Substitutions in a minibinder against a PF13274 family protein

The target was a bacterial PF13274 family protein.

Target sequence: MYRVLDVCRFVINYSNEKDYGVSNLKLQKLLYFIQVYFLVKGKKPCFIEKIEAWDFGPVVPVAYHEFKQYGSTDIPPVNKFRYVDEEATWDSIVHEYDDNHIDDDDKKLIKLVVDKLSGYSATDLVKITHLQAPWKNAYVPYKNNDITIEAMRSYFNEE

Starting binder sequence: SEDAEVEAAHEMPGDGTAEAARNAAYRRTLRKLRRRMRPNTPSYRRLRRKNRRVLRLLFYDDDR

A model of the two together, with the target as the first chain:
């Protein structure tokens, strides 16, 4: 299992390489379907962070807040992930995350999902997630309930 | 466009001066999305077909 921000950097940079374009909203839907894909393939979850049911579909809050600065625009390439050492007092210690700690086979699975879904708009993916049981059964306005691994396995393995 | 409305709605930070109006636009956008989820409408049937296409694309397409 990886940190979601490392997965985000890989997805964003790959999408930019392919000229797909990815907004924060679309990124959240891509992350959701990447997680689903790993679970359906009988793997551990791709990333550790929980997915929540928000008004506009599944969201990984850590990723949402990291990229909200770009608003509705496509996120540019992410060459550095800023990590603040808790002992640093005056500057961010910049740590470059490279994609090498994501297993090559897992990179292929992530690329596959991104390739297959990038032709859908964020709105299309939102509407699709609203139709599907994992979001629909978890969603209560203002509650940010978890979309559990069990819920995702139950719905997507039966489809 | 609908895509622009949806993208803008999910990003609305409160600033206090126009928050009520932005909240209204947010709610309108959300209601429009939810209307398309009503069963037994052409919009819902089209969405169900799109859902099946996405599921086939993710889980079956590499074998074709």
């Amino acid at each position: 299992m990886y940190r979601v921000l490392d997965v985000c950097r890989f997805v964003i940079n790959y999408s930019n390489e392919k000229d797909y374009g990815v907004s924060n909203l679309k990124l959240q839907k891509l992350l959701y379907f990447i997680q689903v894909y790993f679970l359906v393939k009988g793997k551990k979850p791709c990333f550790i962070e929980k997915i929540e049911a928000w008004d506009f579909g599944p969201v990984v809050p850590v990723a949402y807040h990291e990229f909200k600065q770009y608003g509705s625009t496509d996120i540019p390439p992410v060459n550095k992930f800023r990590y603040v050492d808790e002992e640093a007092t005056w500057d961010s210690i910049v740590h470059e995350y490279d994609d090498n700690h994501i297993d090559d086979d897992d990179k292929k699975l992530i690329k596959l999902v991104v390739d297959k879904l990038s032709g859908y708009s964020a709105t299309d993916l939102v509407k699709i997630t609203h139709l599907q049981a994992p979001w629909k059964n978890a969603y209560v306005p203002y509650k940010n309930n978890d979309i559990t691994i069990e819920a995702m396995r139950s719905y997507f393995n039966e489809e | 466009s609908e895509d622009a409305e949806v993208e803008a709605a999910h990003e609305m930070p409160g600033d206090g001066t126009a928050e009520a109006a932005r909240n209204a636009a947010y709610r309108r956008t959300l209601r429009k999305l939810r209307r398309r989820m009503r069963p037994n409408t052409p919009s819902y049937r089209r969405l169900r077909r799109k859902n099946r296409r996405v599921l086939r694309l993710l889980f079956y397409d590499d074998d074709r």

All structures were modeled, and the effects on binding are estimates that have not been tested by experiment.

The first design carried H10F, in the binder's first helix, and outperformed the start in silico. Histidine had rested against target L25 and Y64, with a backbone hydrogen bond to Y64. Phenylalanine lost that bond but extended the packing to target N24, Q28, F56 and V59. Its nonpolar ring probably suited this partly hydrophobic patch better than histidine did. This design became the baseline.

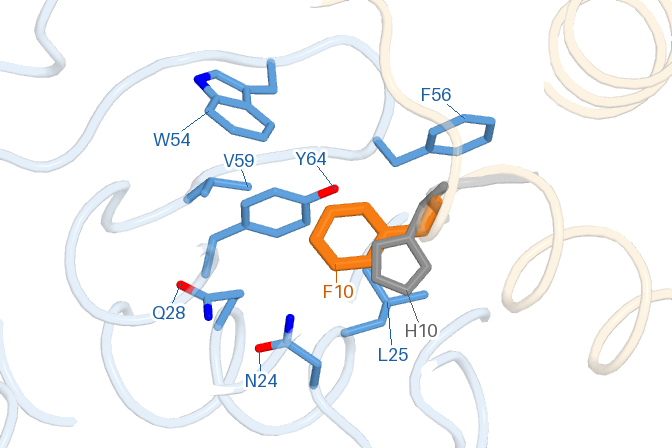
H10F, with the old side chain in gray, the new one in orange, and target residues including L25, F56 and Y64 in blue. Only one of the repeated predictions is pictured each time, with dashes for its possible hydrogen bonds; a bond that most other predictions lack is treated as absent in the text.

Combining E7D in helix 1 with R22L in helix 2 was predicted to be harmful. Aspartate kept glutamate's hydrogen bond to target S23 and contact with L25, and also met S72, while binder E11 changed hydrogen-bonding partners. Neither residue at position 22 engaged the target consistently. These contacts did not explain the decline, and both substitutions were dropped.

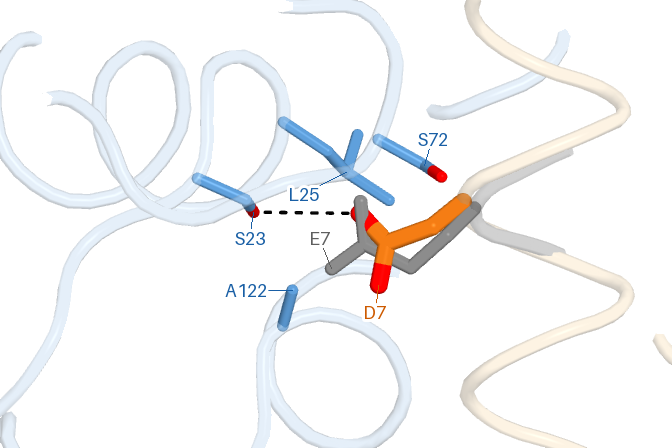
E7D beside target S23, L25 and S72.

D3E, in helix 1, ranked about level with the baseline and was not kept. The longer acid gave up a hydrogen bond to target T123 and only grazed S121 and T123. Either the bond mattered little, or a new backbone hydrogen bond between binder M12 and target Y64 offset its loss.

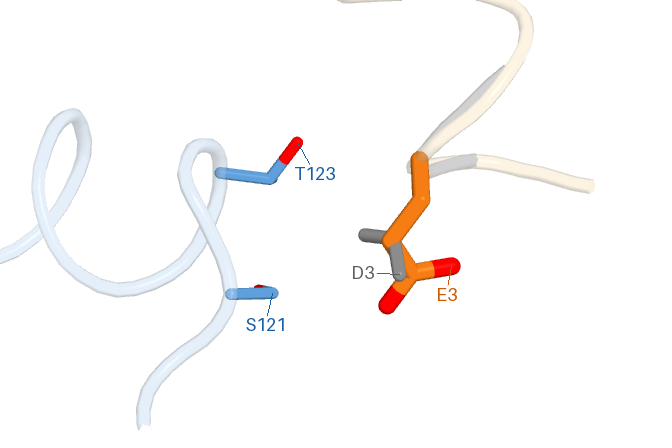
D3E with target S121 and T123.

R27V, in helix 3, was predicted to be harmless but brought no gain, so the baseline stood. Neither side chain held a lasting contact with the target, which probably explains why size and charge mattered so little.

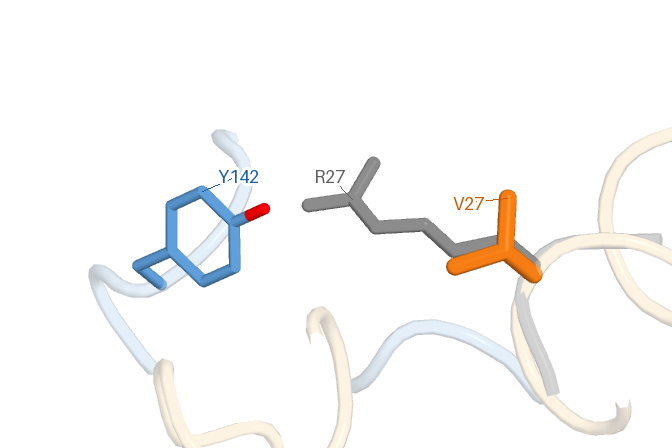
R27V with target Y142.

A design pairing V6Q in helix 1 with Y44M in helix 4 ranked lower and was set aside. Glutamine retained valine's contact with target F56, reached V126 and hydrogen-bonded to T123, while methionine, like tyrosine, lay against target L131. However, binder E2 lost its packing against target T123, and binder E11 its hydrogen bond to the backbone of target S72. Neither substitution could be singled out as the cause.

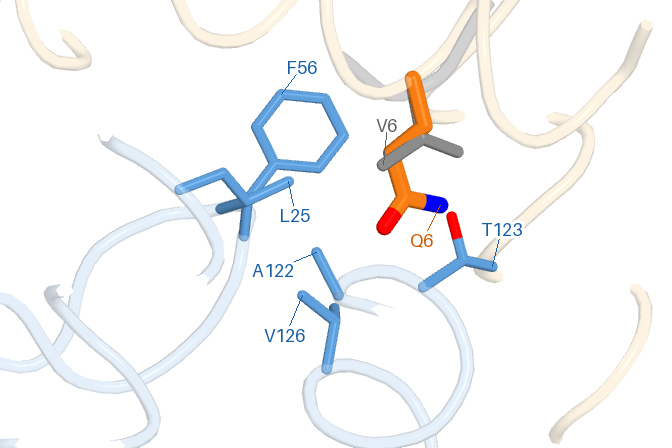
V6Q near target F56, T123 and V126.

N51Q and D61Q, both in helix 4, left the ranking essentially unchanged and were not retained. Position 51 stayed against target I128 and L131, but the longer amide hydrogen-bonded to Y155 instead of Q132, plausibly an even trade. Position 61 only brushed target K116 in either form.

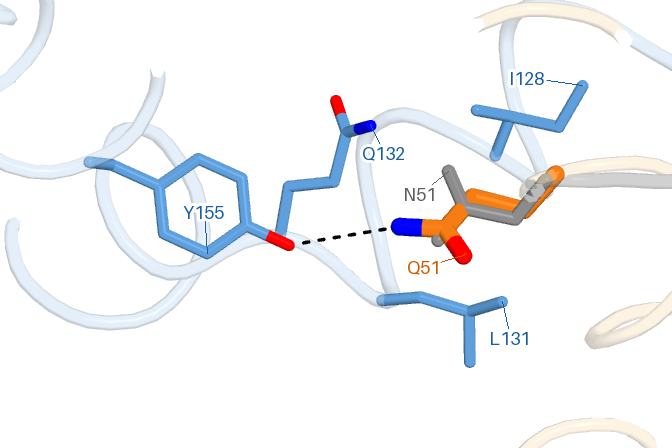
N51Q among target I128, L131, Q132 and Y155.

With K50Y in helix 4, the binder underperformed in silico. Both side chains packed against target Y120, D124 and I128, but uncharged tyrosine could not preserve the salt bridge to D124. Losing that charge pair was the likely cost, and lysine stayed.

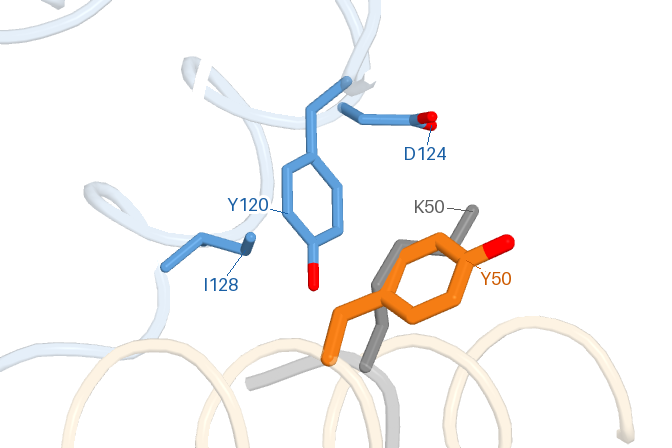
K50Y beside target Y120, D124 and I128.

L57D, further along helix 4, made no appreciable difference to the ranking and was not adopted. The backbone hydrogen bond to target K116 survived, while leucine's packing against that residue gave way to a hydrogen bond with target Y120. The site seemed to accept either kind of contact.

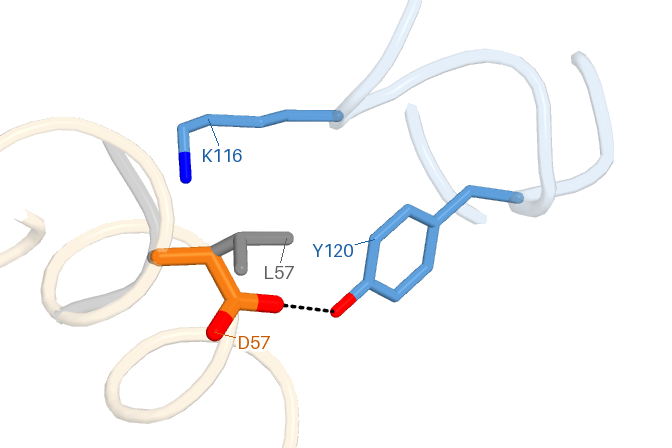
L57D with target K116 and Y120.

R22L together with Y60R in helix 4 was predicted to be harmless, and the baseline was unchanged. Position 22 again lacked a stable partner. Tyrosine had only skimmed target E159, and arginine found no lasting contact. This result suggested, without proving it, that E7D had caused the earlier decline.

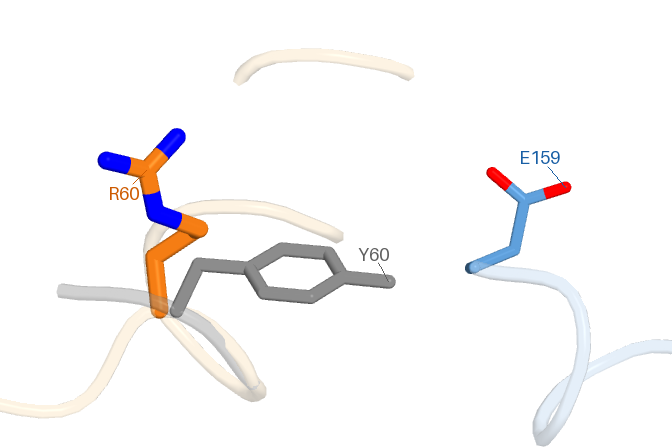
Y60R with target E159.

The next design combined F10S in helix 1 with L58K in helix 4 and ranked about the same as the baseline. Serine packed only against target L25, though the backbone hydrogen bond to Y64 returned. Lysine left leucine's hydrophobic site at target F33, V113 and L117, forming backbone-mediated hydrogen bonds with K41, F156 and E159. Binder F59 also lost target V40 and F156. The new bonds may have compensated, but the contacts did not readily explain why so much lost packing was tolerated. Neither substitution was kept.

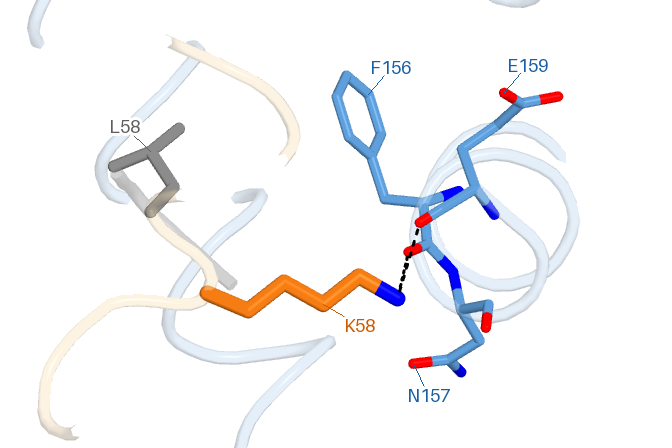
L58K near target F156, N157 and E159, with the old binder superimposed on the new pose.

Y26E in helix 3 and L47D in helix 4 were jointly predicted to be harmful and were discarded. Tyrosine had hydrogen-bonded to target D55 and packed against D55 and F56, whereas glutamate merely placed a negative charge beside the acidic D55. Aspartate kept leucine's contact with target K127 but lost L131. Repulsion and reduced hydrophobic packing could both have contributed.

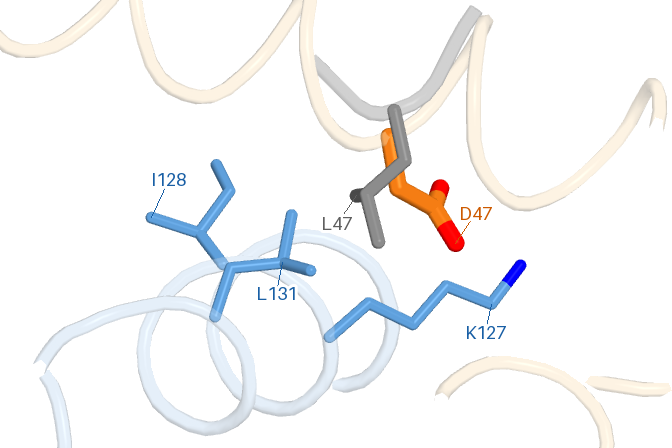
L47D beside target K127, I128 and L131.

E11L, in helix 1, was neutral in silico and was not carried forward. Leucine preserved the contact with target G71 and replaced a hydrogen bond to the S72 backbone with packing against S72, apparently an exchange of similar value.

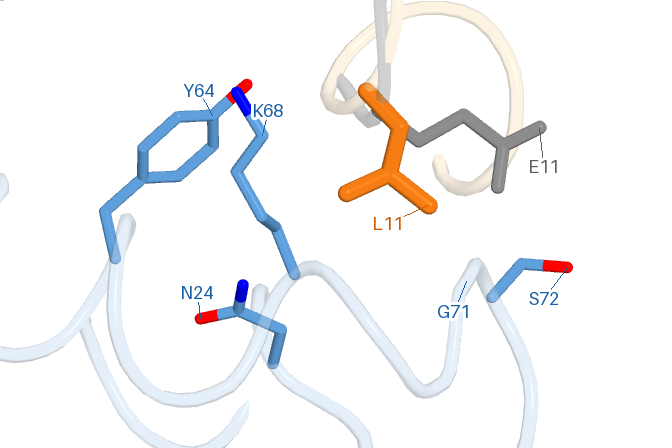
E11L near target K68, G71 and S72.

L47T, in helix 4, ranked higher and joined H10F in the baseline. Threonine maintained leucine's contacts with target K127 and L131 and added I128. Nearby, binder S43 gained a hydrogen bond to target K127, and binder R36 no longer sat close to that like charge. A compact, uncharged side chain may have allowed this rearrangement while preserving the L131 contact that aspartate had lost.

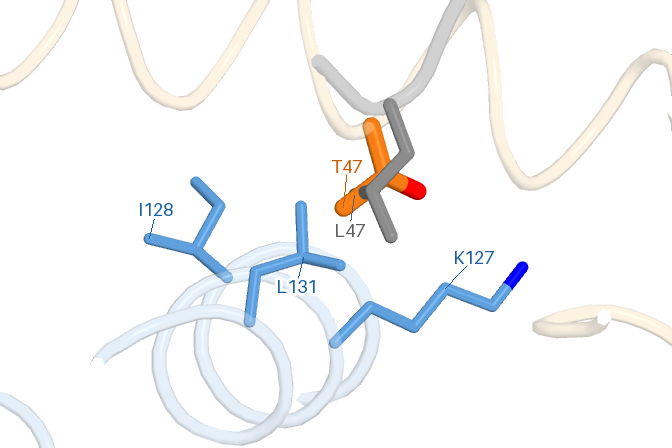
L47T beside target K127, I128 and L131.

D15V, in the loop after helix 1, and T29V, in helix 3, were together predicted to be helpful, and both entered the baseline. Aspartate had lacked a steady partner, whereas V15 packed against target W54. Position 29 lay against target F56 before and after, with a methyl group replacing threonine's hydroxyl. Both substitutions offered nonpolar surface to aromatic rings, a plausible source of the gain, though their contributions were not separated.

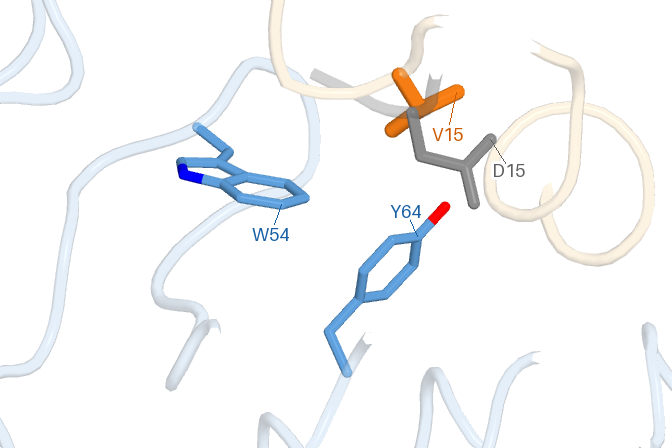
D15V with target W54 and Y64.

V29A in helix 3 with N51Q in helix 4 roughly matched the new baseline and did not replace it. Alanine scarcely reached target F56. Glutamine kept asparagine's contact with target I128 and hydrogen bond to Q132, and added packing against L131 and Q132. The effects may have canceled, or both may have been small.

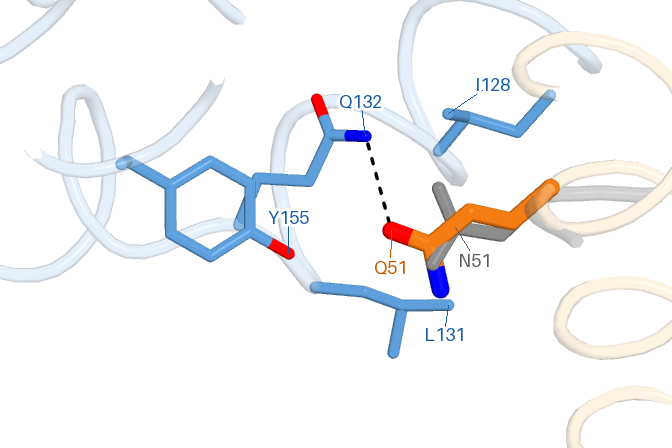
N51Q with target I128, L131, Q132 and Y155.

M37Q, in helix 3, had little effect on the ranking, so methionine remained. Methionine had leaned on target K127 and L131, while glutamine packed against and hydrogen-bonded to H130. The polar contact appeared to be an adequate replacement.

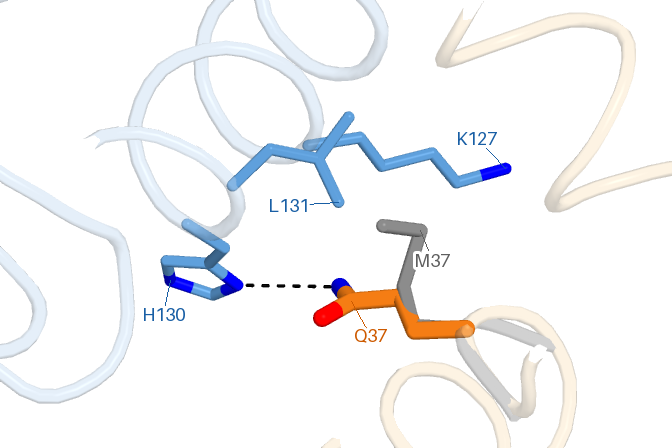
M37Q near target K127, H130 and L131.

V6N and E11L, both in helix 1, were predicted to be harmless but offered no advantage and were not kept. Asparagine held valine's contact with target F56 and added a hydrogen bond to T123. Leucine packed against target K68, G71 and S72 but gave up glutamate's hydrogen bonds to N24 and K68 and its salt bridge with K68. Gains and losses may have balanced.

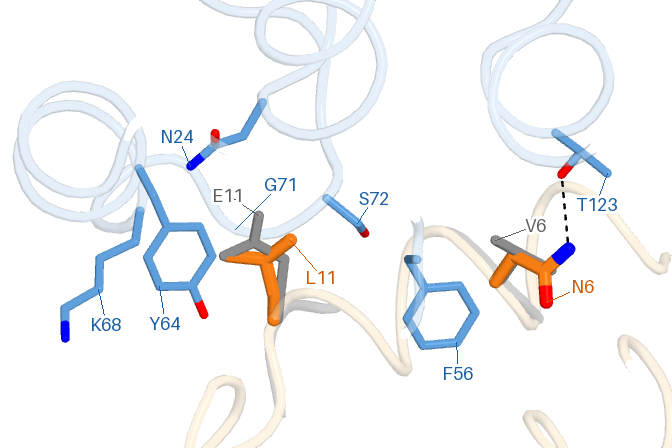
E11L and V6N with target residues including F56, K68, S72 and T123.

The best design overall carried H10F, D15V, T29V and L47T. It ranked far higher than the start, and its interface was predicted with confidence.

Final binder sequence: SEDAEVEAAFEMPGVGTAEAARNAAYRRVLRKLRRRMRPNTPSYRRTRRKNRRVLRLLFYDDDR

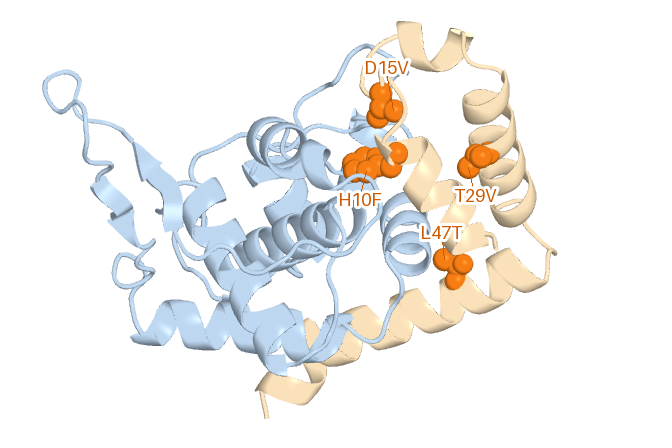
The final complex, with the target in pale blue, the binder in pale orange and the side chains that differ from the start as orange spheres.

The predictions favored nonpolar side chains around the target's aromatic residues: phenylalanine at binder position 10 against target F56 and Y64, and valines at 15 and 29, introduced as a pair, against target W54 and F56. At binder position 47 they favored a small, uncharged threonine facing target K127, I128 and L131, and at 50 a positive lysine paired with target D124. The best design also retained Y26 against target D55 and F56, and E7 bonded to target S23. Its L58 and F59 covered hydrophobic target residues including F33, Y37 and F156, although the neutral F10S and L58K pair cautioned against treating F10 or L58 as indispensable.

Binder positions 3, 11, 27, 37 and 57 each tolerated a substitution without predicted benefit. The clearest change to avoid was replacing the lysine at 50 with an uncharged aromatic residue. Evidence from paired substitutions also argued against acids at 26 and 47, a shorter acid at 7, and glutamine at 6 combined with methionine at 44.